# Substitutions in a minibinder against a choice-of-anchor E protein

The target is a choice-of-anchor E domain-containing protein from Oxalobacteraceae.

Target sequence: MKNLTKLLLAGTAIAGCNAYANVPTQSYTVNSNVIANAKGNTAGLDFTKFNLSLGTLQSVKITLFSDFNTTISVENLSRNSVSTITGTAGSLLTMTVPTLTQTLTSSGSHVFSEAKFDGVSNFAGTSGGVFTFSGAPFSSTMSYVDLPTLALFSGVGNLHASLVGTSNSSVIGTSGNTRSLVQPMFDAYGSVTYTYALLVPEPENYAMLTAGLGLLGVALRRRKTP

Starting binder sequence: MKKSKEEKEEEEEFDELIEEIIKFLSEILESMEETLIVMGEGMKSGKIPPTKENLEQYMAQIKIYDILKKQLFKFIKEFIEIKEEEE

Structure prediction before any mutation:
């Protein structure tokens, strides 16, 4: 009777656990290393893979980031006219793994109002200026649910993603005689958010264990009596 | 007076069945334990958010697991005692 009472209590507890059968999806985020100067850099991004012991991976959300700090320097070389000089700069990050390519474009524009050439080409004074882009990082987010990508991001260790950074610029002045220098500077880093169905003990396991303990209790009682 | 040859053979077959049931239930318990360890480690690391719902589910699963494990261990002890008395 004592063993049967414990089995009935376990059966009641299993009924209570069935109220939790709707196991929600869970998620967590991993961050890559940072590539401080991504132009021409052959380093890649490393992401810790999804731990398959947690459950079944459902999606991978990849966010790329870039702090854009390119500098534009200009000088109006016209002695005859003022110049409105528009400097435009950008960068392109391309991340590649075997199953996907994801890009991030960063860009900015700045207008210089420069007087007639002051006689010195030094990016300063009344005819020159310097501007450095700053602010919040640019970002691009994509989600993936295809099985090859999910498999690629799953397992032990890190996934290494190739990263290529390129830059572009344009400097155009109204005077038509402009000296310029563009110094690209941008970093690269990323994050991956894994969304998965959490693995929990199956209700069937509790039911089988409870039923099996019942059978075992009966069997041991028969074994004790001649 | 000793049991007949037929009675001893039936008991040995029955004991083998009991041992197979114990092995099967032990394997289920081990599987549940492994899952619960991963759940506990996941909440510690933040890979499973330690929300009220997740903690309550985890604690409920641990409580049930402990009850079932204790009962199986008790039955294993009873079986061993039966076998020792026959020796």
């Amino acid at each position: 009777m004592k063993n049967l009472t414990k089995l009935l209590l376990a059966g009641t507890a299993i009924a209570g656990c069935n109220a939790y059968a709707n196991v929600p999806t869970q998620s967590y985020t991993v961050n890559s290393n940072v590539i401080a100067n991504a132009k021409g850099n052959t380093a890649g991004l490393d992401f810790t893979k999804f731990n398959l012991s947690l459950g079944t991976l459902q999606s991978v959300k990849i966010t790329l980031f870039s702090d854009f700090n390119t500098t534009i320097s200009v000088e109006n070389l016209s002695r005859n006219s003022v110049s409105t000089i528009t400097g435009t700069a950008g960068s392109l990050l391309t991340m590649t793994v075997p199953t996907l390519t994801q890009t991030l474009t960063s860009s900015g524009s700045h207008v210089f109002s420069e007087a007639k050439f002051d006689g010195v080409s030094n990016f300063a004074g009344t005819s020159g200026g310097v501007f450095t882009f700053s602010g919040a990082p640019f970002s691009s987010t994509m989600s993936y649910v295809d099985l090859p990508t999910l498999a690629l991001f799953s397992g032990v260790g890190n996934l290494h993603a190739s990263l290529v950074g390129t830059s572009n610029s344009s400097v155009i002045g109204t005077s038509g005689n402009t000296r310029s220098l563009v110094q690209p500077m941008f970093d690269a880093y990323g994050s991956v958010t894994y969304t998965y169905a959490l693995l929990v003990p199956e209700p069937e396991n509790y039911a089988m264990l409870t039923a099996g303990l019942g059978l075992l209790g009966v069997a041991l009682r028969r074994r004790k009596t001649p | 007076m000793k049991k007949s040859k037929e009675e001893k053979e039936e008991e040995e077959e029955f004991d083998e069945l009991i041992e197979e049931i114990i092995k099967f239930l032990s394997e289920i318990l081990e599987s549940m334990e492994e899952t619960l360890i991963v759940m506990g480690e996941g909440m510690k690391s933040g890979k499973i958010p330690p929300t009220k719902e997740n903690l309550e589910q985890y604690m409920a699963q641990i409580k049930i697991y402990d009850i079932l494990k204790k009962q199986l261990f008790k039955f294993i002890k009873e079986f061993i005692e039966i076998k020792e008395e026959e020796e």

All structures and effects described here come from computation, and none from experiment.

1. The first candidate carries Val38Ile in the binder's first helix and is predicted to be neutral. Valine rests against target Ser53 and Leu54, whereas isoleucine meets only Ser53, so the extra carbon brings no evident gain. The starting design is kept.

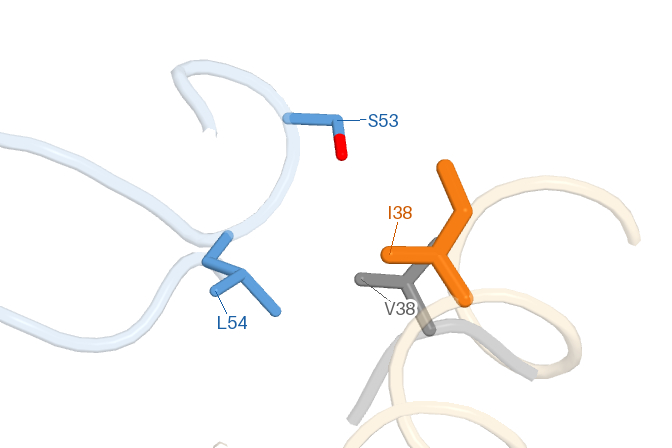
Val38Ile beside target Ser53 and Leu54, with the old side chain gray, the new one orange and target residues blue. The close-ups each come from a single predicted structure, whose polar contacts are dashed; the description keeps to bonds found in a majority of the models.

2. With Ile48Val in the connecting loop and Gln71Phe in the second helix, predicted affinity is far lower. Ile48 originally contacts target Leu54 and Leu198, and Gln71 contacts target Asn3 and Leu213. The candidate cannot be placed reliably on the target, so no new contacts explain the loss, and it is discarded.

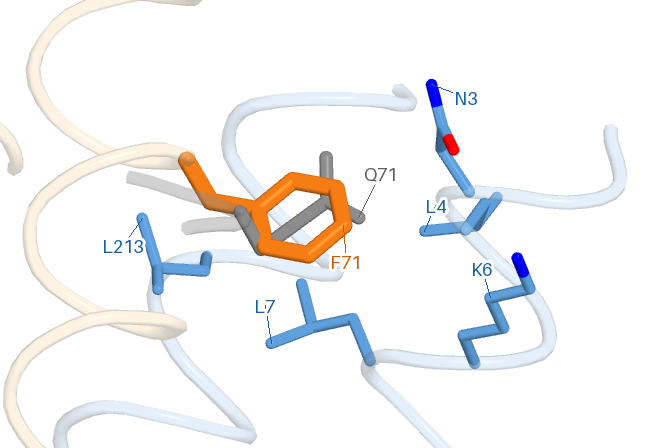
Gln71Phe with target Asn3, Leu4, Lys6, Leu7 and Leu213.

3. Ile82Asp, late in the second helix, is predicted to be neutral and is not retained. Aspartate stays against target Lys224 but leaves Arg223. That arginine also loses its salt bridge to binder Glu11, while gaining contact with binder Phe79 and escaping the like charge of binder Lys3. These changes may offset one another.

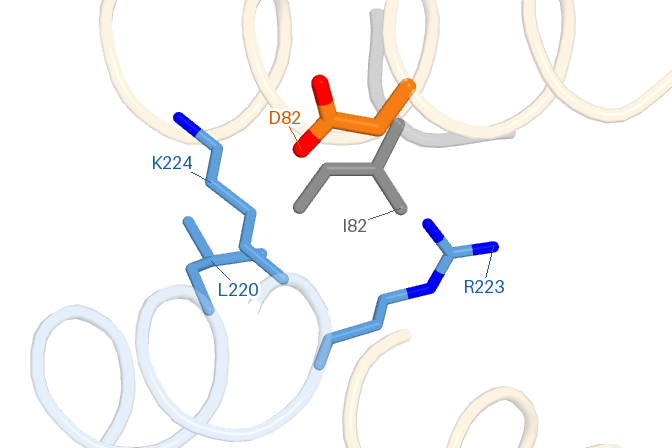
Ile82Asp with target Leu220, Arg223 and Lys224.

4. Pairing Glu12Lys with Ile48Val increases predicted affinity, making this the best design so far. Position 12, in the first helix, has no lasting target contact either way. Val48 keeps target Leu198 but gives up Leu54, and the second helix loses contacts with target Asn3 and Ala13, so the contacts do not explain the gain. Since Val48 is tolerated here, Gln71Phe is the likelier problem in candidate 2.

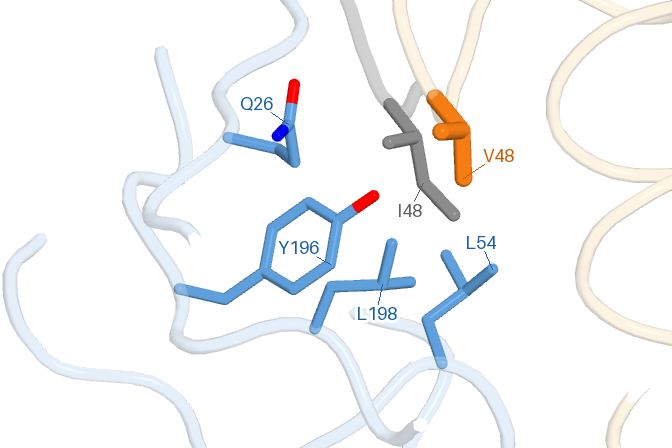
Ile48Val with target Gln26, Leu54, Tyr196 and Leu198.

5. Leu68Val and Phe75Met, both in the second helix, are together predicted to be strongly deleterious. Leu68 reaches target Tyr206, Leu209 and Leu213, but the shorter valine reaches only Leu209. Methionine holds target Leu216 and Leu220 while losing the ring's contacts with Leu213 and Gly217, and the binder shifts. This hydrophobic target helix probably needs bulkier partners. The pair is dropped.

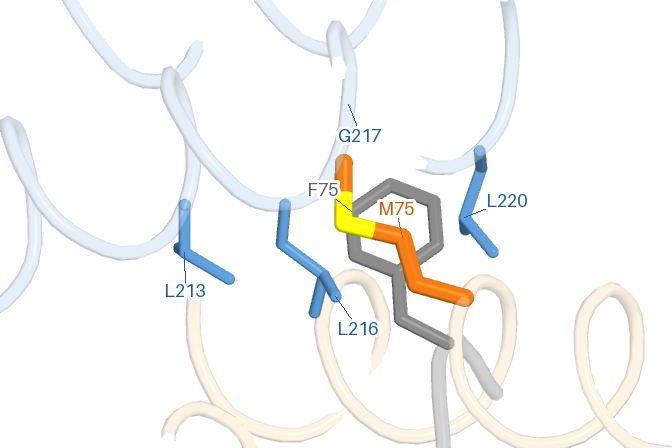
Phe75Met with target Leu213, Leu216, Gly217 and Leu220.

6. Combining Val38Glu with the loop substitution Lys47Arg sharply decreases predicted affinity. Glu38 only grazes target Ser53 and Leu199, losing Leu54. Arg47 keeps target Leu54 but loses lysine's contact with Tyr28 and the backbone hydrogen bond to Tyr196, and the binder moves. A carboxylate may be ill suited among these leucines, though either substitution could be responsible. Neither is kept.

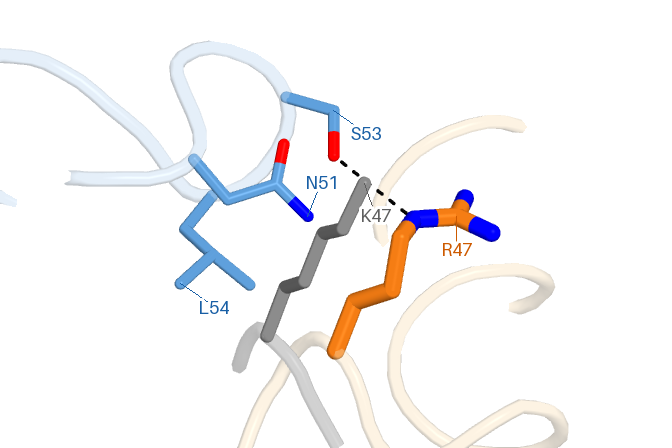
Lys47Arg with target Asn51, Ser53 and Leu54, the old binder overlaid on the new pose.

7. For Phe24Val with Met32Ile, both in the first helix, predicted affinity is much lower. Valine loses a faint contact with target Met208. Isoleucine keeps target Asn205 and Tyr206 but trades Leu209 for Pro201. The binder shifts, and its Lys47 lets go of target Tyr28 and Tyr196. A branched side chain may fit less well than flexible methionine, but that effect is not isolated. The candidate is set aside.

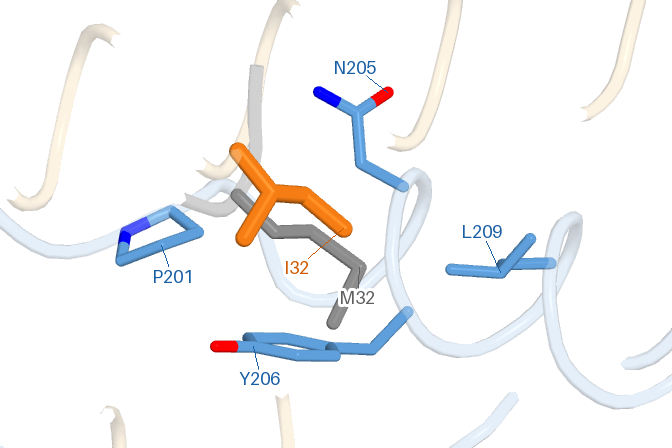
Met32Ile with target Pro201, Asn205, Tyr206 and Leu209.

8. Thr35Gly in the first helix plus Gln61Phe in the second is predicted to be deleterious and is not adopted. Threonine lies along target Leu199, Val200 and Pro201, while glycine, lacking a side chain, only brushes the last two. Phe61 retains target Tyr206, with a backbone hydrogen bond, but loses Pro201. Thinner packing around this target loop may explain why the binder moves.

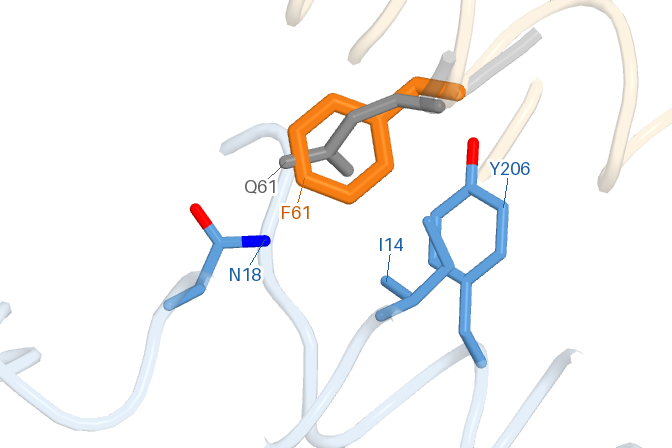
Gln61Phe with target Ile14, Asn18 and Tyr206, the old binder overlaid on the new pose.

9. The candidate with Gln61His and Gln71Glu has higher predicted affinity and becomes the best design so far. Like glutamine, histidine contacts target Pro201 and hydrogen-bonds to Tyr206, but it does so with a rigid ring. Glu71 keeps target Leu213 and adds Asn3, and its charge may suit the target's lysine-bearing first helix. Neither substitution can be credited alone.

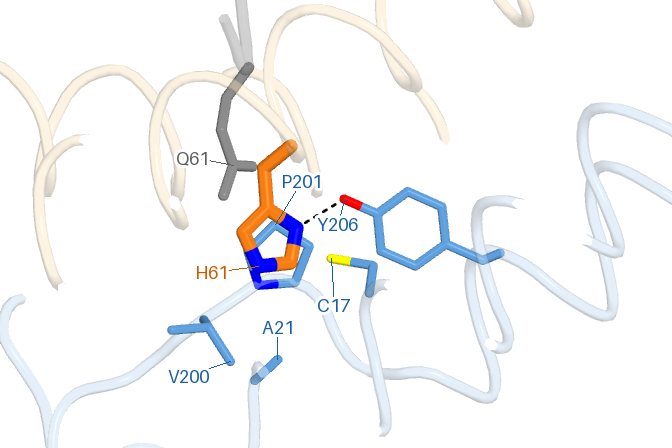
Gln61His with target Cys17, Ala21, Val200, Pro201 and Tyr206.

10. Lys47Gln is predicted to be beneficial and is carried forward. Glutamine preserves the contacts with target Tyr28 and Leu54 and the backbone hydrogen bond to Tyr196. It also adds a hydrogen bond to target Asn51, a plausible source of the gain, since an amide can both donate and accept such bonds.

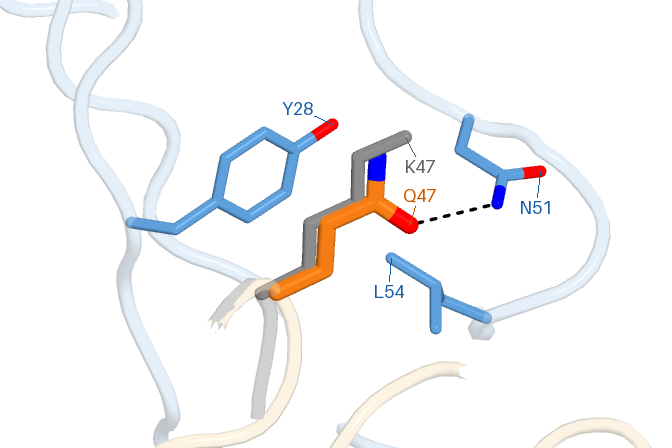
Lys47Gln with target Tyr28, Asn51 and Leu54.

11. When Ile21Asp and Gly46Val are introduced, predicted affinity decreases greatly. Ile21, in the first helix, sits against target Leu215 and Leu216, while Gly46 in the loop skims target Tyr28. No dependable arrangement emerges for the candidate, which is rejected. Burying a charge among leucines could be costly, and valine could also strain a loop shaped by glycine.

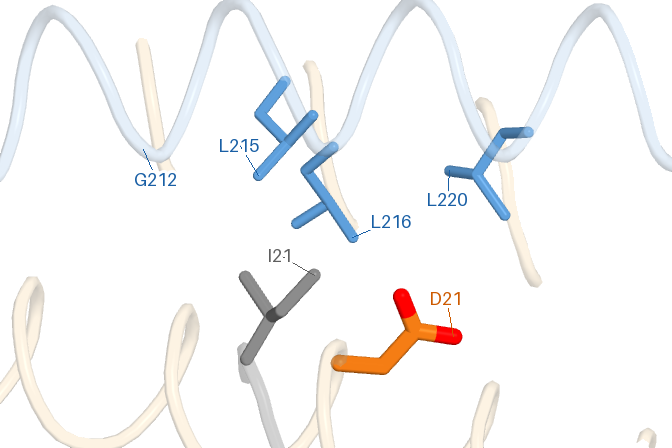
Ile21Asp with target Gly212, Leu215, Leu216 and Leu220, the candidate overlaid on the earlier pose.

12. Ile64Met, in the second helix, leaves predicted affinity about the same. Methionine keeps target Tyr206 and loses Ala13, suggesting that the alanine contact is dispensable. The best design so far retains isoleucine.

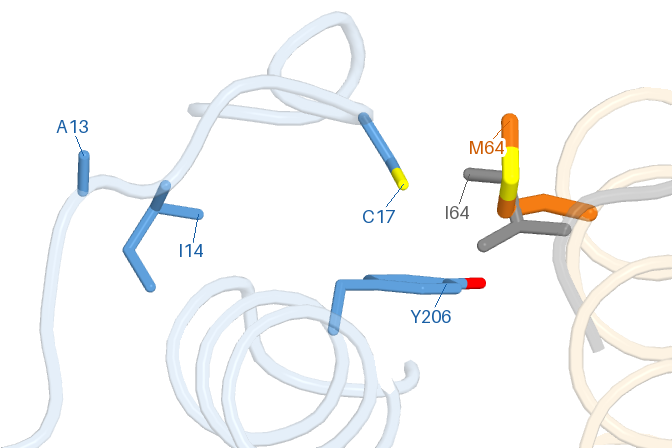
Ile64Met with target Ala13, Ile14, Cys17 and Tyr206.

13. Together, Met39Leu and Phe75Tyr are predicted to be neutral and are not kept. Position 39, in the first helix, exchanges target Val200 for Leu198. Tyr75 preserves phenylalanine's contacts with target Leu213, Leu216, Gly217 and Leu220. Set beside candidate 5, this suggests that an aromatic ring suits the site.

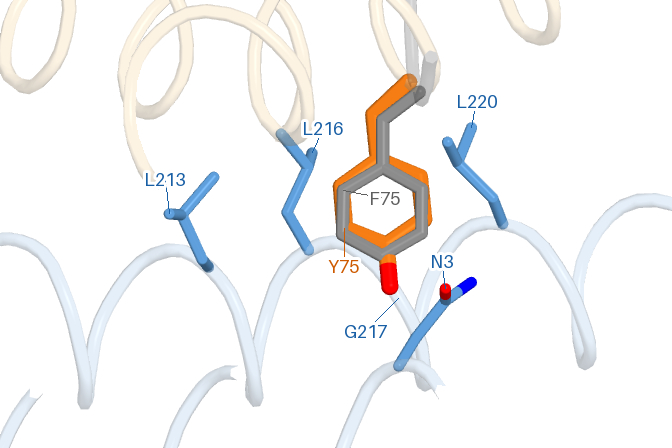
Phe75Tyr with target Asn3, Leu213, Leu216, Gly217 and Leu220.

14. With Lys83Leu, near the end of the second helix, predicted affinity is essentially unchanged. Lysine has no stable target contact and leucine only just reaches target Arg223, probably too peripheral a touch to matter. Lysine stays.

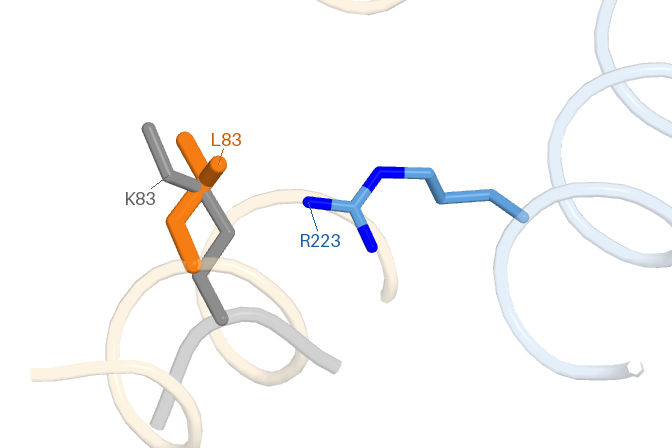
Lys83Leu with target Arg223.

15. The pair Glu11Asp and Ile82Leu is predicted to be neutral. Asp11, in the first helix, maintains the salt bridge to target Arg223, and Leu82 still meets target Arg223 and Lys224. Binder Glu78 gains a salt bridge to target Lys224, perhaps balancing packing lost elsewhere against target Arg223 and Leu213. Neither substitution is adopted.

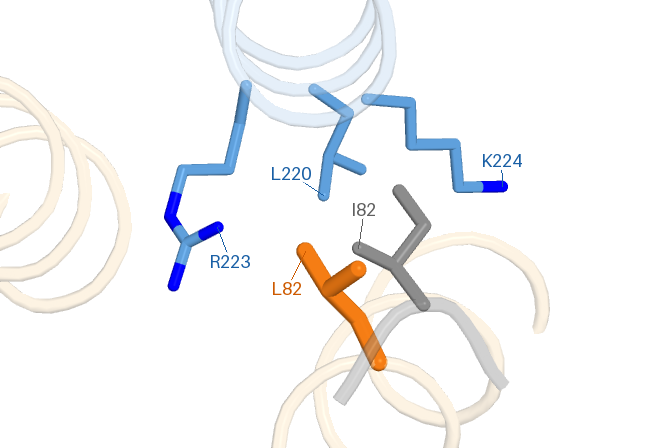
Ile82Leu with target Leu220, Arg223 and Lys224.

The best design overall is candidate 10, which carries Glu12Lys, Lys47Gln, Ile48Val, Gln61His and Gln71Glu. Its predicted affinity is far higher than that of the starting design.

Final binder sequence: MKKSKEEKEEEKEFDELIEEIIKFLSEILESMEETLIVMGEGMKSGQVPPTKENLEQYMAHIKIYDILKKELFKFIKEFIEIKEEEE

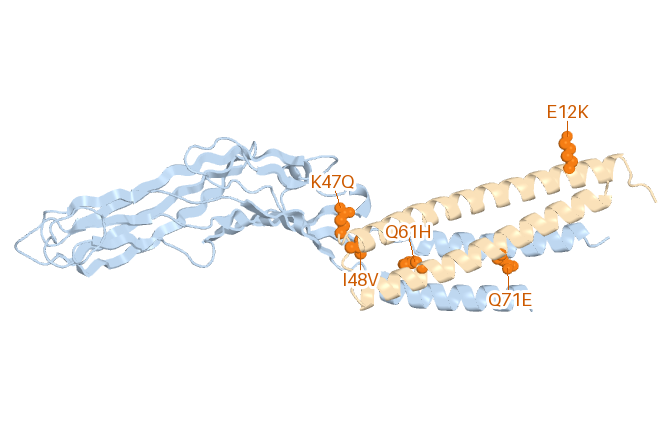
The final complex, with the target pale blue, the binder pale orange and side chains that differ from the start as orange spheres.

The predictions favor a broad hydrophobic face against the target helix from Asn205 to Leu220, supplied largely by binder Ile21, Leu25, Ile28, Met32, Leu68 and an aromatic residue at 75. Binder Thr35, Val38 and Val48 cover target Leu198 to Pro201 and the Leu54 patch with compact side chains.

Around this core, they favor polar partners: binder Gln47 for target Asn51, His61 for target Tyr206, and Glu71, which forms a salt bridge with target Lys6 in the final model. Acidic binder residues surround target Arg223, although substitutions near that end change little. The things to avoid, each inferred from paired substitutions, are negative charge at binder position 21 or 38, smaller side chains at 35, 68 or 75, isoleucine at 32 and phenylalanine at 71.